# Variants of an 80-residue minibinder against a DUF4166 domain-containing protein

The target is a DUF4166 domain-containing protein from Cystobacterineae. All structures and binding outcomes here are computed predictions, and none has been measured.

Target sequence: MSLPSLSLPSLVPVTQPRRYGEWRALFRALPTPARDTLPGRYRGELLGPAWFQGVLRWGLGLLGLRGWWGKDFAPGGRDGVNLVRREGGLVRSVPLVLRDGRSRVDGRASLQVEYARGAGWQWRPFVDEVRWLEGHTLLAMTHLELPLLRHVIIPFLLHREPTLH

Starting design: MSEEEEADEEFRELAEIVVRRLRRRGHERAAEKVERAYRAYLKTGGSGEAWLFIFMLAILRQNGVSPIEIFRELMRRARR

Computed backbone of the complex, before any changes:
Amino acid sequence: MSLPSLSLPSLVPVTQPRRYGEWRALFRALPTPARDTLPGRYRGELLGPAWFQGVLRWGLGLLGLRGWWGKDFAPGGRDGVNLVRREGGLVRSVPLVLRDGRSRVDGRASLQVEYARGAGWQWRPFVDEVRWLEGHTLLAMTHLELPLLRHVIIPFLLHREPTLH
Amino acid sequence: MSEEEEADEEFRELAEIVVRRLRRRGHERAAEKVERAYRAYLKTGGSGEAWLFIFMLAILRQNGVSPIEIFRELMRRARR
């Protein structure tokens, strides 16, 4: 049973339009992580019906993240990588940086995943803002900073994996 | 102009780009689906932005039309 997912305003089926403000209202209510609490390995969970998620995975594949599994935020909380599934396990791919900034949703202090040197230029317009949804789960809001796409917001979840050792 | 009206106009232009690329490749029924999806999005009062975007990608995927050239065009516009 996916209790936290069922209680969120985003449970309205993706094939039915929903008010843009519902995602913003949820995100506004959440705390921005302290940078030093962020490090760790996070399993990604895409949201929406199966067809919607399938298209998202296809798009990720076109951008270089075929088999995307999640993200790993490095010690210090200043950078990290994406993780992809390959034969033999998870492989580090497409590096990312964590920057402080202002939220595109509500103007509050924001912790943002950005892409720079080493990520490939197709990633430059992508920004994720993250906030703690509950426990060890982040709600991520992906923005596309491109003409015609700047109003697209795509939510997903990042579930922190337990530390081994 | 309101932020909602700007979003609607930007999505109209995006949909037109997608429709043109589908029609150029002979995918008339797919282009009509995109046009209908945009009109349905308008009836939501502009709240279905992610739905519309991902639906357009779905239509491109179904018809073997890569979104890469559209993506490159938008990147060019962003550079100035």

The starting design lays three of its helices on the target. Helix 1 runs along the loop from Leu146 to Ile153: its Glu6 and Glu10 form salt bridges with target Arg150, while Glu13 and Leu14 touch target Leu148. Helix 3 places Trp51, Phe53, Ile54 and Leu57 against target helix residues such as Trp51 and Val55, and against Leu144 and Ile154. Helix 4 sets Phe71, Leu74 and Met75 over Trp121, Pro125 and Leu146. Each variant below is compared with the running best, which at the outset is this design.

## Helix 4 and the leucine-rich loop

The first variant puts tyrosine in place of Leu74, a helix 4 residue whose side chain lies against target Leu146, Leu148 and Leu149. Binding of the target by this binder after the mutation is predicted to deteriorate badly, and the running best stands. Tyr74 hydrogen-bonds through its side chain to the backbone of Leu148 and still touches Leu148 and Leu149, but not Leu146. Elsewhere, Glu13 and Leu14 lose Leu148, and Phe53 loses Leu149. A bulkier, partly polar side chain probably suits this greasy surface less well than leucine.

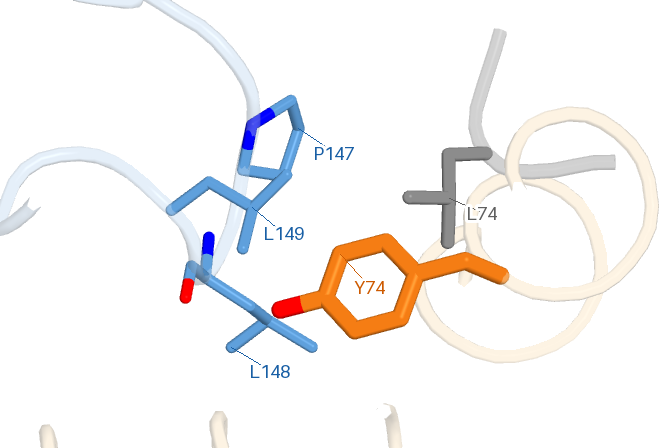
Tyrosine in place of Leu74, with the old side chain in gray, the new one in orange and target residues Pro147, Leu148 and Leu149 in blue. These views use one predicted model apiece and draw its polar contacts as dashes; the text follows the consensus of the predictions, so the two can differ.

The next variant carries three mutations: tryptophan in place of Ser47, tyrosine in place of Ala50 and tryptophan in place of Ala78. Ser47 and Ala50 make only marginal contact, the first near target Arg19 and Tyr20, the second near Phe52 and Ile153. Ala78 sits against Pro147. Per the model, binding after these mutations, relative to the running best, moves far downward, so they are dropped. The model cannot place this variant with confidence, so there are no new contacts to interpret. Large aromatic rings may crowd sites occupied by small residues, but the blame cannot be divided among the mutations.

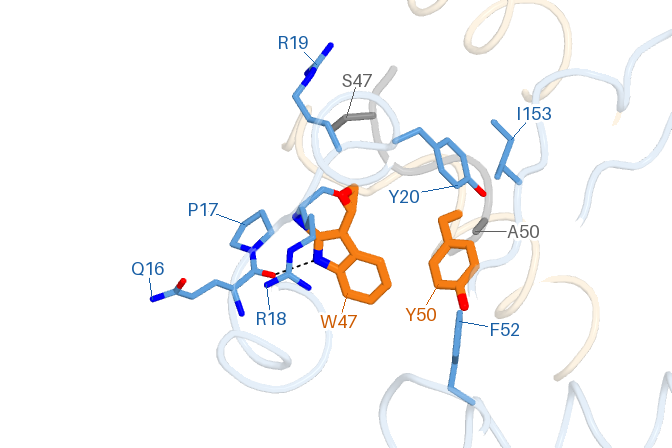
Tyrosine in place of Ala50 and tryptophan in place of Ser47, near target residues Arg19, Tyr20, Phe52 and Ile153.

Another triple variant has aspartate in place of Ala7, valine in place of Ala58 and arginine in place of Leu74. Ala7 touches target His151, Ala58 touches target Trp51, and Leu74 covers the loop leucines. The mutations likely make the binder, relative to the running best, a much looser binder, and they are not kept. Again the predicted pose is too uncertain to read. A charged arginine facing leucines is a plausible contributor, though nothing here isolates it.

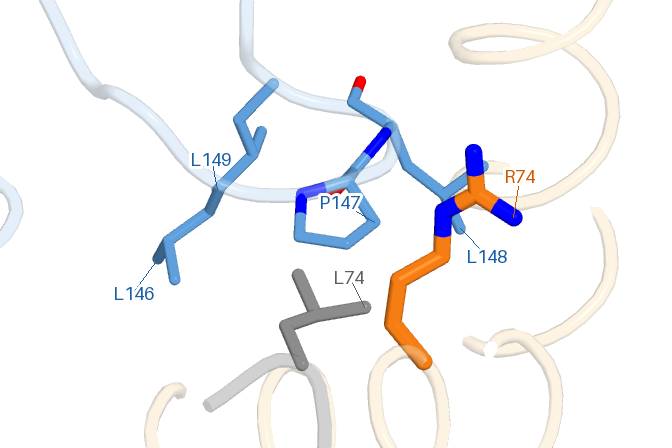
Arginine in place of Leu74, laid onto the earlier design's pose, with target residues Leu146, Pro147, Leu148 and Leu149.

## The outward side of helix 1 and the aromatic patch under helix 3

Alanine in place of Val19 alters a helix 1 residue that has no steady contact with the target. Binding of the target by this binder after the mutation is predicted to remain comparable, and the running best is unchanged. Ala19 makes no steady contact either, although Leu57 on helix 3 loses its contact with target Val55. The likely reason is simply that this side chain is not part of the interface.

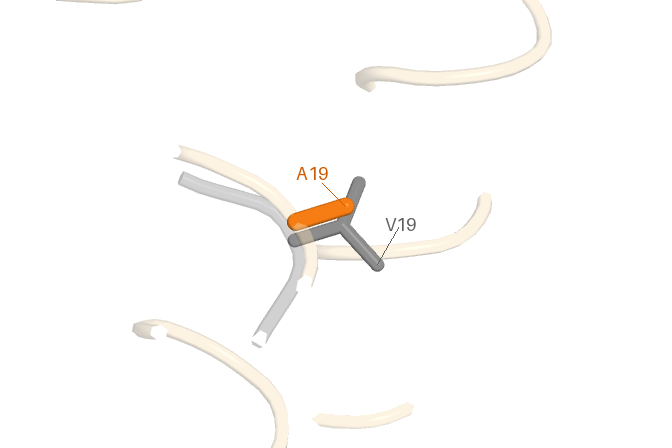
Alanine in place of Val19, with no target residue close enough to be drawn.

Tyrosine in place of Arg61 changes a helix 3 residue that rests on target Trp58. Per the model, binding after this mutation, relative to the running best, moves neither up nor down, and the arginine stays. Tyr61 touches the same tryptophan. Both the long arginine chain and an aromatic ring can lie against tryptophan, which probably explains the even result.

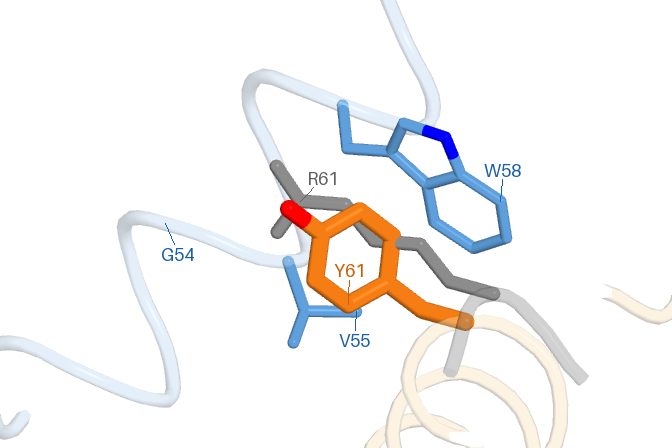
Tyrosine in place of Arg61, with target residues Gly54, Val55 and Trp58.

The following variant combines leucine in place of Glu3, tyrosine in place of Trp51 and alanine in place of Leu74. Glu3 has marginal contact with target His151, the binder's Trp51 meets the target's own Trp51, and Leu74 covers Leu146, Leu148 and Leu149. The mutations likely make the binder, relative to the running best, neither tighter nor looser, and are not carried forward. Leu3 is as marginal as Glu3. Tyr51 keeps target Trp51 and adds Leu11, while Ala74 keeps only Leu146. Phe11 gains His151, Leu14 trades Leu148 for Leu149, Ile54 gains Ile154, and Phe71 loses Gln122 and Pro125. Gains may offset losses, but the separate effects stay hidden.

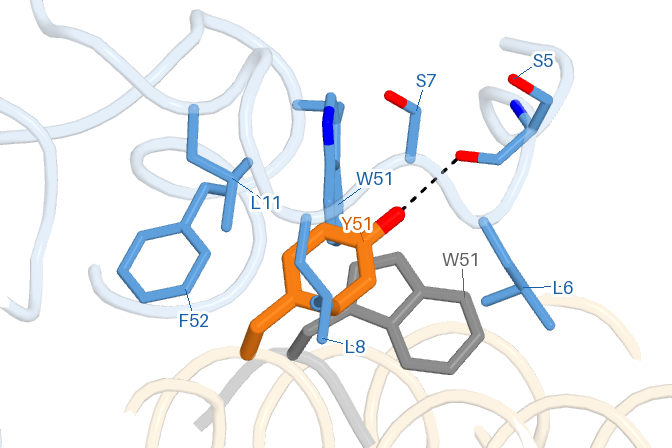
Tyrosine in place of Trp51 on the binder, with target residues including Leu11, Trp51 and Phe52.

## Charge along the Leu148 to His151 loop

Here arginine replaces Glu13, isoleucine replaces Glu49 and aspartate replaces Leu74. Glu13 touches target Leu148, Glu49 lies at the margin near His151, and Leu74 has the leucine contacts already described. Binding of the target by this binder after these mutations is predicted to deteriorate badly, and the running best remains. Arg13 still touches Leu148, and Ile49 gains Tyr20 and Val152. Asp74 hydrogen-bonds through its side chain to the backbone of Leu148 and touches that residue, but gives up Leu146 and Leu149. A short charged group is probably a poor replacement for leucine here, though the other mutations may contribute.

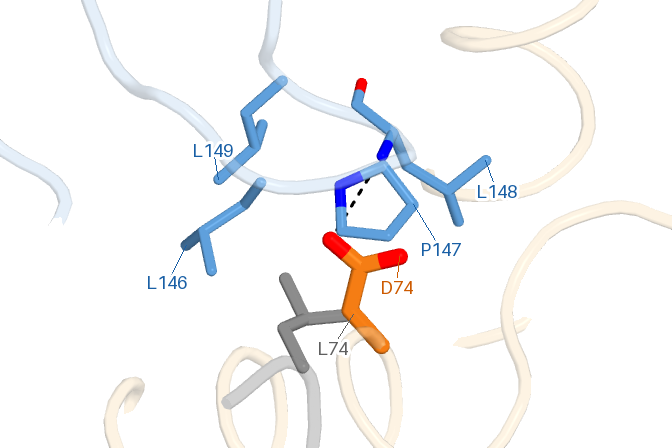
Aspartate in place of Leu74, with target residues Leu146, Pro147, Leu148 and Leu149.

Glutamine in place of Glu10 removes a negative charge from helix 1, where the glutamate touches Leu148 and forms a salt bridge with target Arg150. Per the model, binding after this mutation, relative to the running best, moves neither up nor down, and Glu10 is retained. Gln10 still touches Leu148 and hydrogen-bonds to His151 in place of the salt bridge. Glu3 gains Tyr20 and a salt bridge with Arg24, and the backbone of Glu4 hydrogen-bonds to Arg19. Leu57 loses Val55, and Phe71 loses Gln122 and Pro125. The new polar contacts may compensate for the lost charge pair.

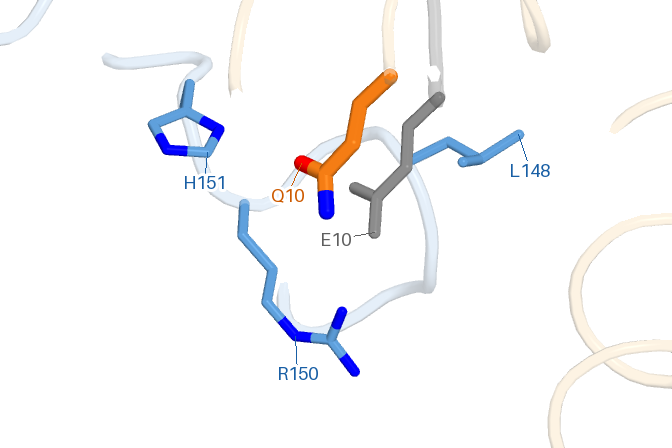
Glutamine in place of Glu10, with target residues Leu148, Arg150 and His151.

## The pocket around Phe71 and neighboring helix 3 positions

Serine in place of Phe71 changes a helix 4 ring that touches target Gln122, Pro125, Phe126 and Leu146. The mutation likely makes the binder, relative to the running best, a plainly looser binder, so Phe71 stays. Ser71 has no steady target contact. Leu57 also loses Val55, Leu74 loses Leu146 and Met75 loses Trp121. With only one residue altered, the likely cause is clear: a small polar side chain cannot replace the nonpolar surface of phenylalanine.

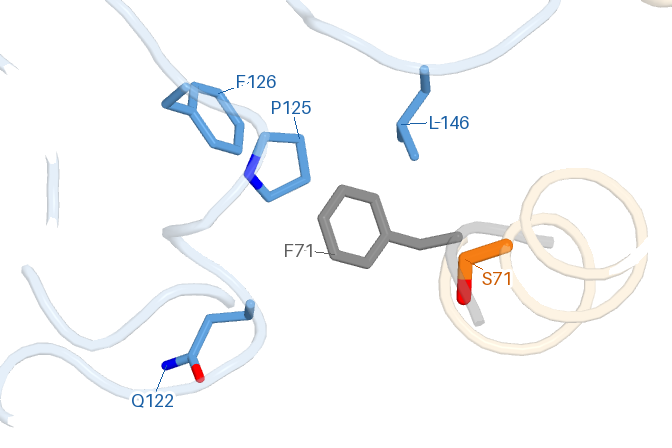
Serine in place of Phe71, with target residues Gln122, Pro125, Phe126 and Leu146.

Leucine in place of Phe55 alters a helix 3 residue at the margin of target Trp51. Binding of the target by this binder after the mutation is predicted to remain comparable, and the running best holds. Leu55 has the same marginal contact, so little at the interface appears to change.

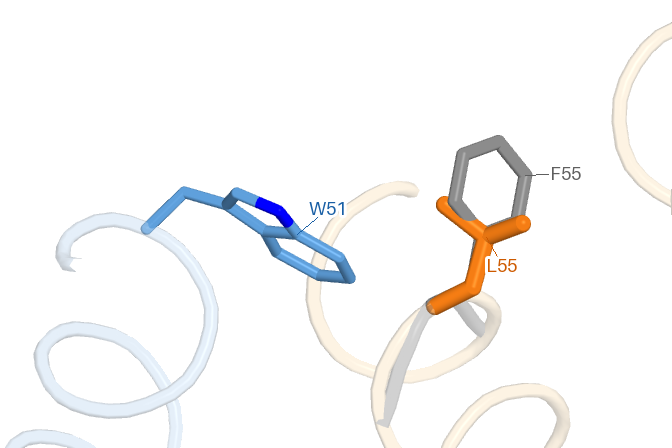
Leucine in place of Phe55, with target residue Trp51.

The next variant places valine at Trp51, tyrosine at Leu57 and threonine at Phe71. In the running best these residues touch, in turn, target Trp51, target Val55, and the Gln122, Pro125, Phe126 and Leu146 group. Per the model, binding after these mutations, relative to the running best, moves far downward, and none is kept. The whole pose shifts. Val51 meets Phe52 and Val55; Tyr57 touches Leu63 and hydrogen-bonds through its side chain to the backbone of Gln122; Thr71 reaches only Leu146 and Pro147. Glu3 and Glu4 gain contacts with Arg24 and Arg19, but Glu10 loses its salt bridge and Glu13 and Leu14 lose Leu148. Losing the ring at 71 may contribute, as the serine variant suggests.

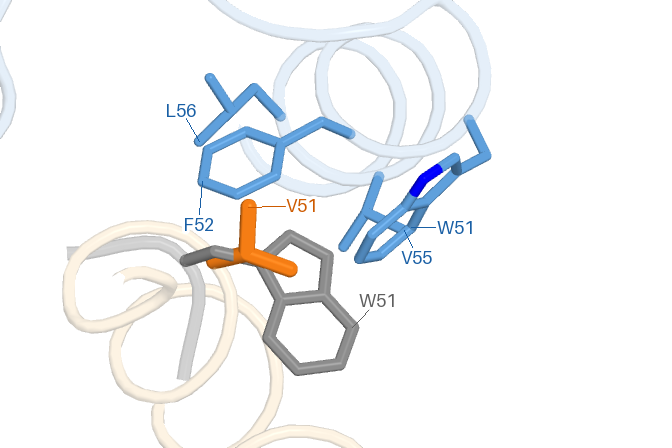
Valine in place of Trp51 on the binder, with the old binder laid onto the new pose and target residues Trp51, Phe52, Val55 and Leu56.

Methionine in place of Ile68 changes a helix 4 residue with marginal contact to target Leu62. The mutation likely makes the binder, relative to the running best, a tighter binder, and this variant becomes the new running best. Met68 now touches Trp121. Glu3 gains Tyr20 and a salt bridge with Arg24, and the backbone of Glu4 hydrogen-bonds to Arg19, while Leu57 loses Val55 and Phe71 loses Gln122 and Pro125. A longer, flexible nonpolar chain probably reaches the tryptophan better.

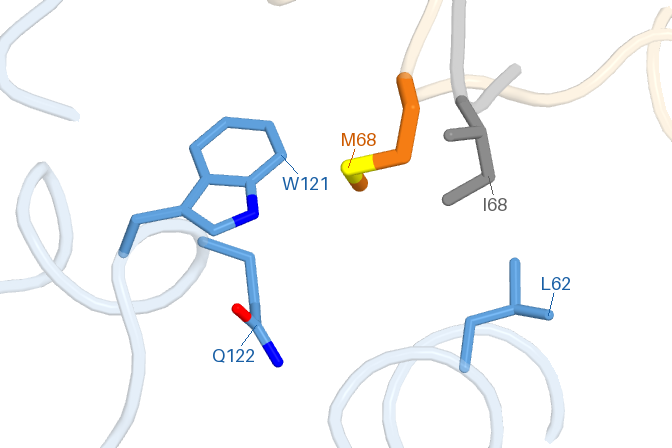
Methionine in place of Ile68, with target residues Leu62, Trp121 and Gln122.

## Helix 3, with changes on its flanks

Built on the Met68 design, this variant has leucine in place of Glu13, leucine in place of Ala58 and alanine in place of Met68. Glu13 touches Leu148, Ala58 is marginal to Val55, and Met68 touches Trp121. Binding of the target by this binder after these mutations is predicted to deteriorate badly, and the Met68 design stands. Leu13 keeps Leu148 and Leu58 touches Trp51 and Val55, but Ala68 has no steady contact. Phe71 gains Leu149; Glu3 loses Tyr20, Leu14 loses Leu148 and Tyr41 loses a hydrogen bond to Arg19. The shortened side chain at 68 may be part of the cause.

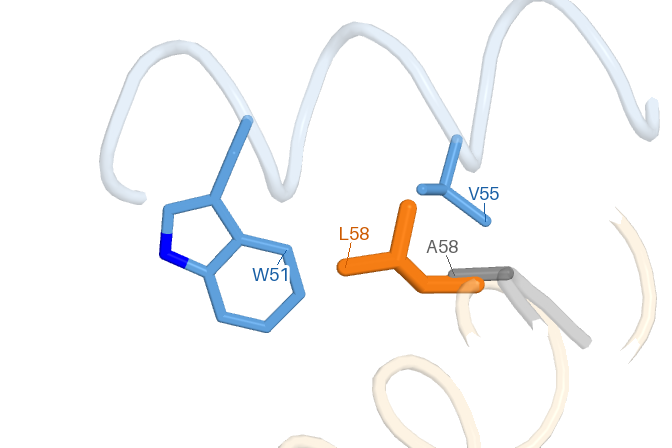
Leucine in place of Ala58, with target residues Trp51 and Val55.

The next variant puts aspartate in place of Glu10, methionine in place of Phe11 and glutamate in place of Trp51. In the running best, Glu10 touches Leu148, pairs with Arg150 and hydrogen-bonds to His151; Phe11 touches Val152; and the binder's Trp51 touches target Pro17, Pro49, Trp51 and Phe52. Per the model, binding after these mutations, relative to the running best, moves upward, and all are carried forward. Asp10 keeps Leu148 and the Arg150 salt bridge, Met11 keeps Val152, and Glu51 touches Tyr20 and Phe52. The backbone of Ser47 hydrogen-bonds to Arg24, Glu49 gains Val152 and Ala50 gains Tyr20, while Glu3 and Glu4 lose their contacts with Tyr20, Arg24 and Arg19. These contacts do not show which mutation matters.

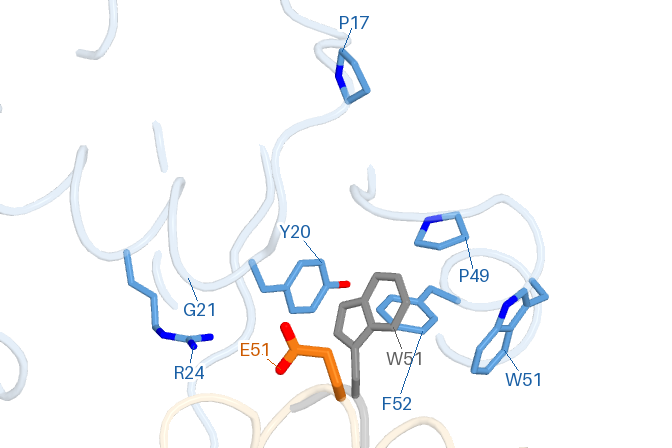
Glutamate in place of Trp51 on the binder, with target residues including Pro17, Tyr20, Arg24, Trp51 and Phe52.

On that new background, leucine replaces Glu13, isoleucine replaces Arg61 and histidine replaces Phe71. Glu13 touches Leu148, Arg61 touches Trp58, and Phe71 now reaches Leu63, Trp121, Gln122, Pro125, Phe126 and Leu146. The mutations likely make the binder, relative to the running best, a much looser binder, and they are rejected. Leu13 and Ile61 keep their partners, but His71 retains only Trp121 and Leu146. Ile54 trades Tyr20 for Trp51, Phe53 loses Ile154, and Ser47 loses its backbone hydrogen bond. The more polar histidine probably fills the nonpolar site less well.

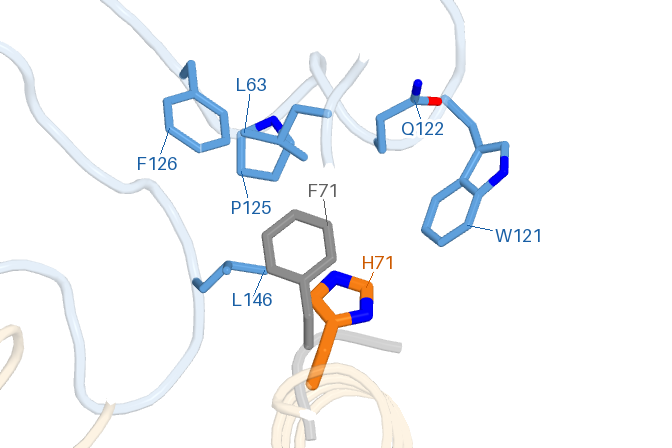
Histidine in place of Phe71, with target residues Leu63, Trp121, Gln122, Pro125, Phe126 and Leu146.

## The best design and what this target wants

The overall best is the variant with Asp10, Met11, Glu51 and Met68, which is predicted to bind better than the starting design.

Final design: MSEEEEADEDMRELAEIVVRRLRRRGHERAAEKVERAYRAYLKTGGSGEAELFIFMLAILRQNGVSPMEIFRELMRRARR

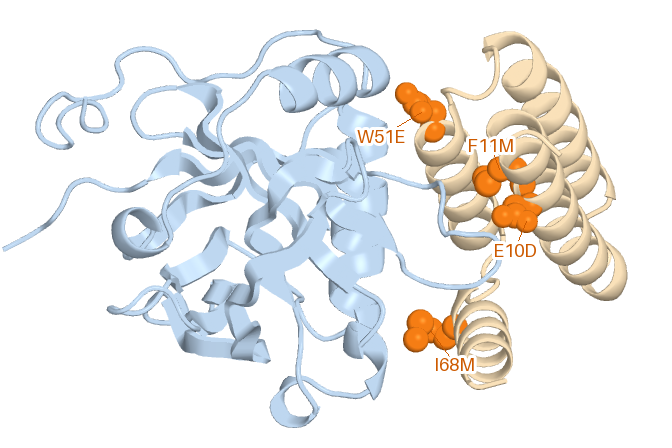
The whole final complex, with the target in pale blue, the binder in pale orange and the side chains that differ from the start as orange spheres.

The predictions favor a large nonpolar ring at position 71, over Trp121, Pro125, Phe126 and Leu146. Serine alone weakens predicted binding, and threonine and histidine appear only in variants that fare much worse. Position 74 favors a compact nonpolar side chain against the loop leucines: tyrosine alone is strongly unfavorable, arginine and aspartate occur in poor combinations, and alanine is tolerated in one combination. At position 68, methionine near Trp121 and Leu63 is favored over isoleucine.

Position 10 suits an acidic residue facing Arg150, although glutamine is predicted to do about as well. Position 61 accepts arginine or tyrosine against Trp58. Position 51 is harder to read: tyrosine and glutamate occur in variants that hold level or improve, valine in one that does much worse, always alongside other changes. Positions 19 and 55 appear permissive to the single mutations tried.

The predictions advise caution with large aromatics at 47, 50 and 78, with larger side chains at 58, and with replacing Glu13, since every such variant fares much worse. Those mutations were never tested alone, so their individual effects remain open.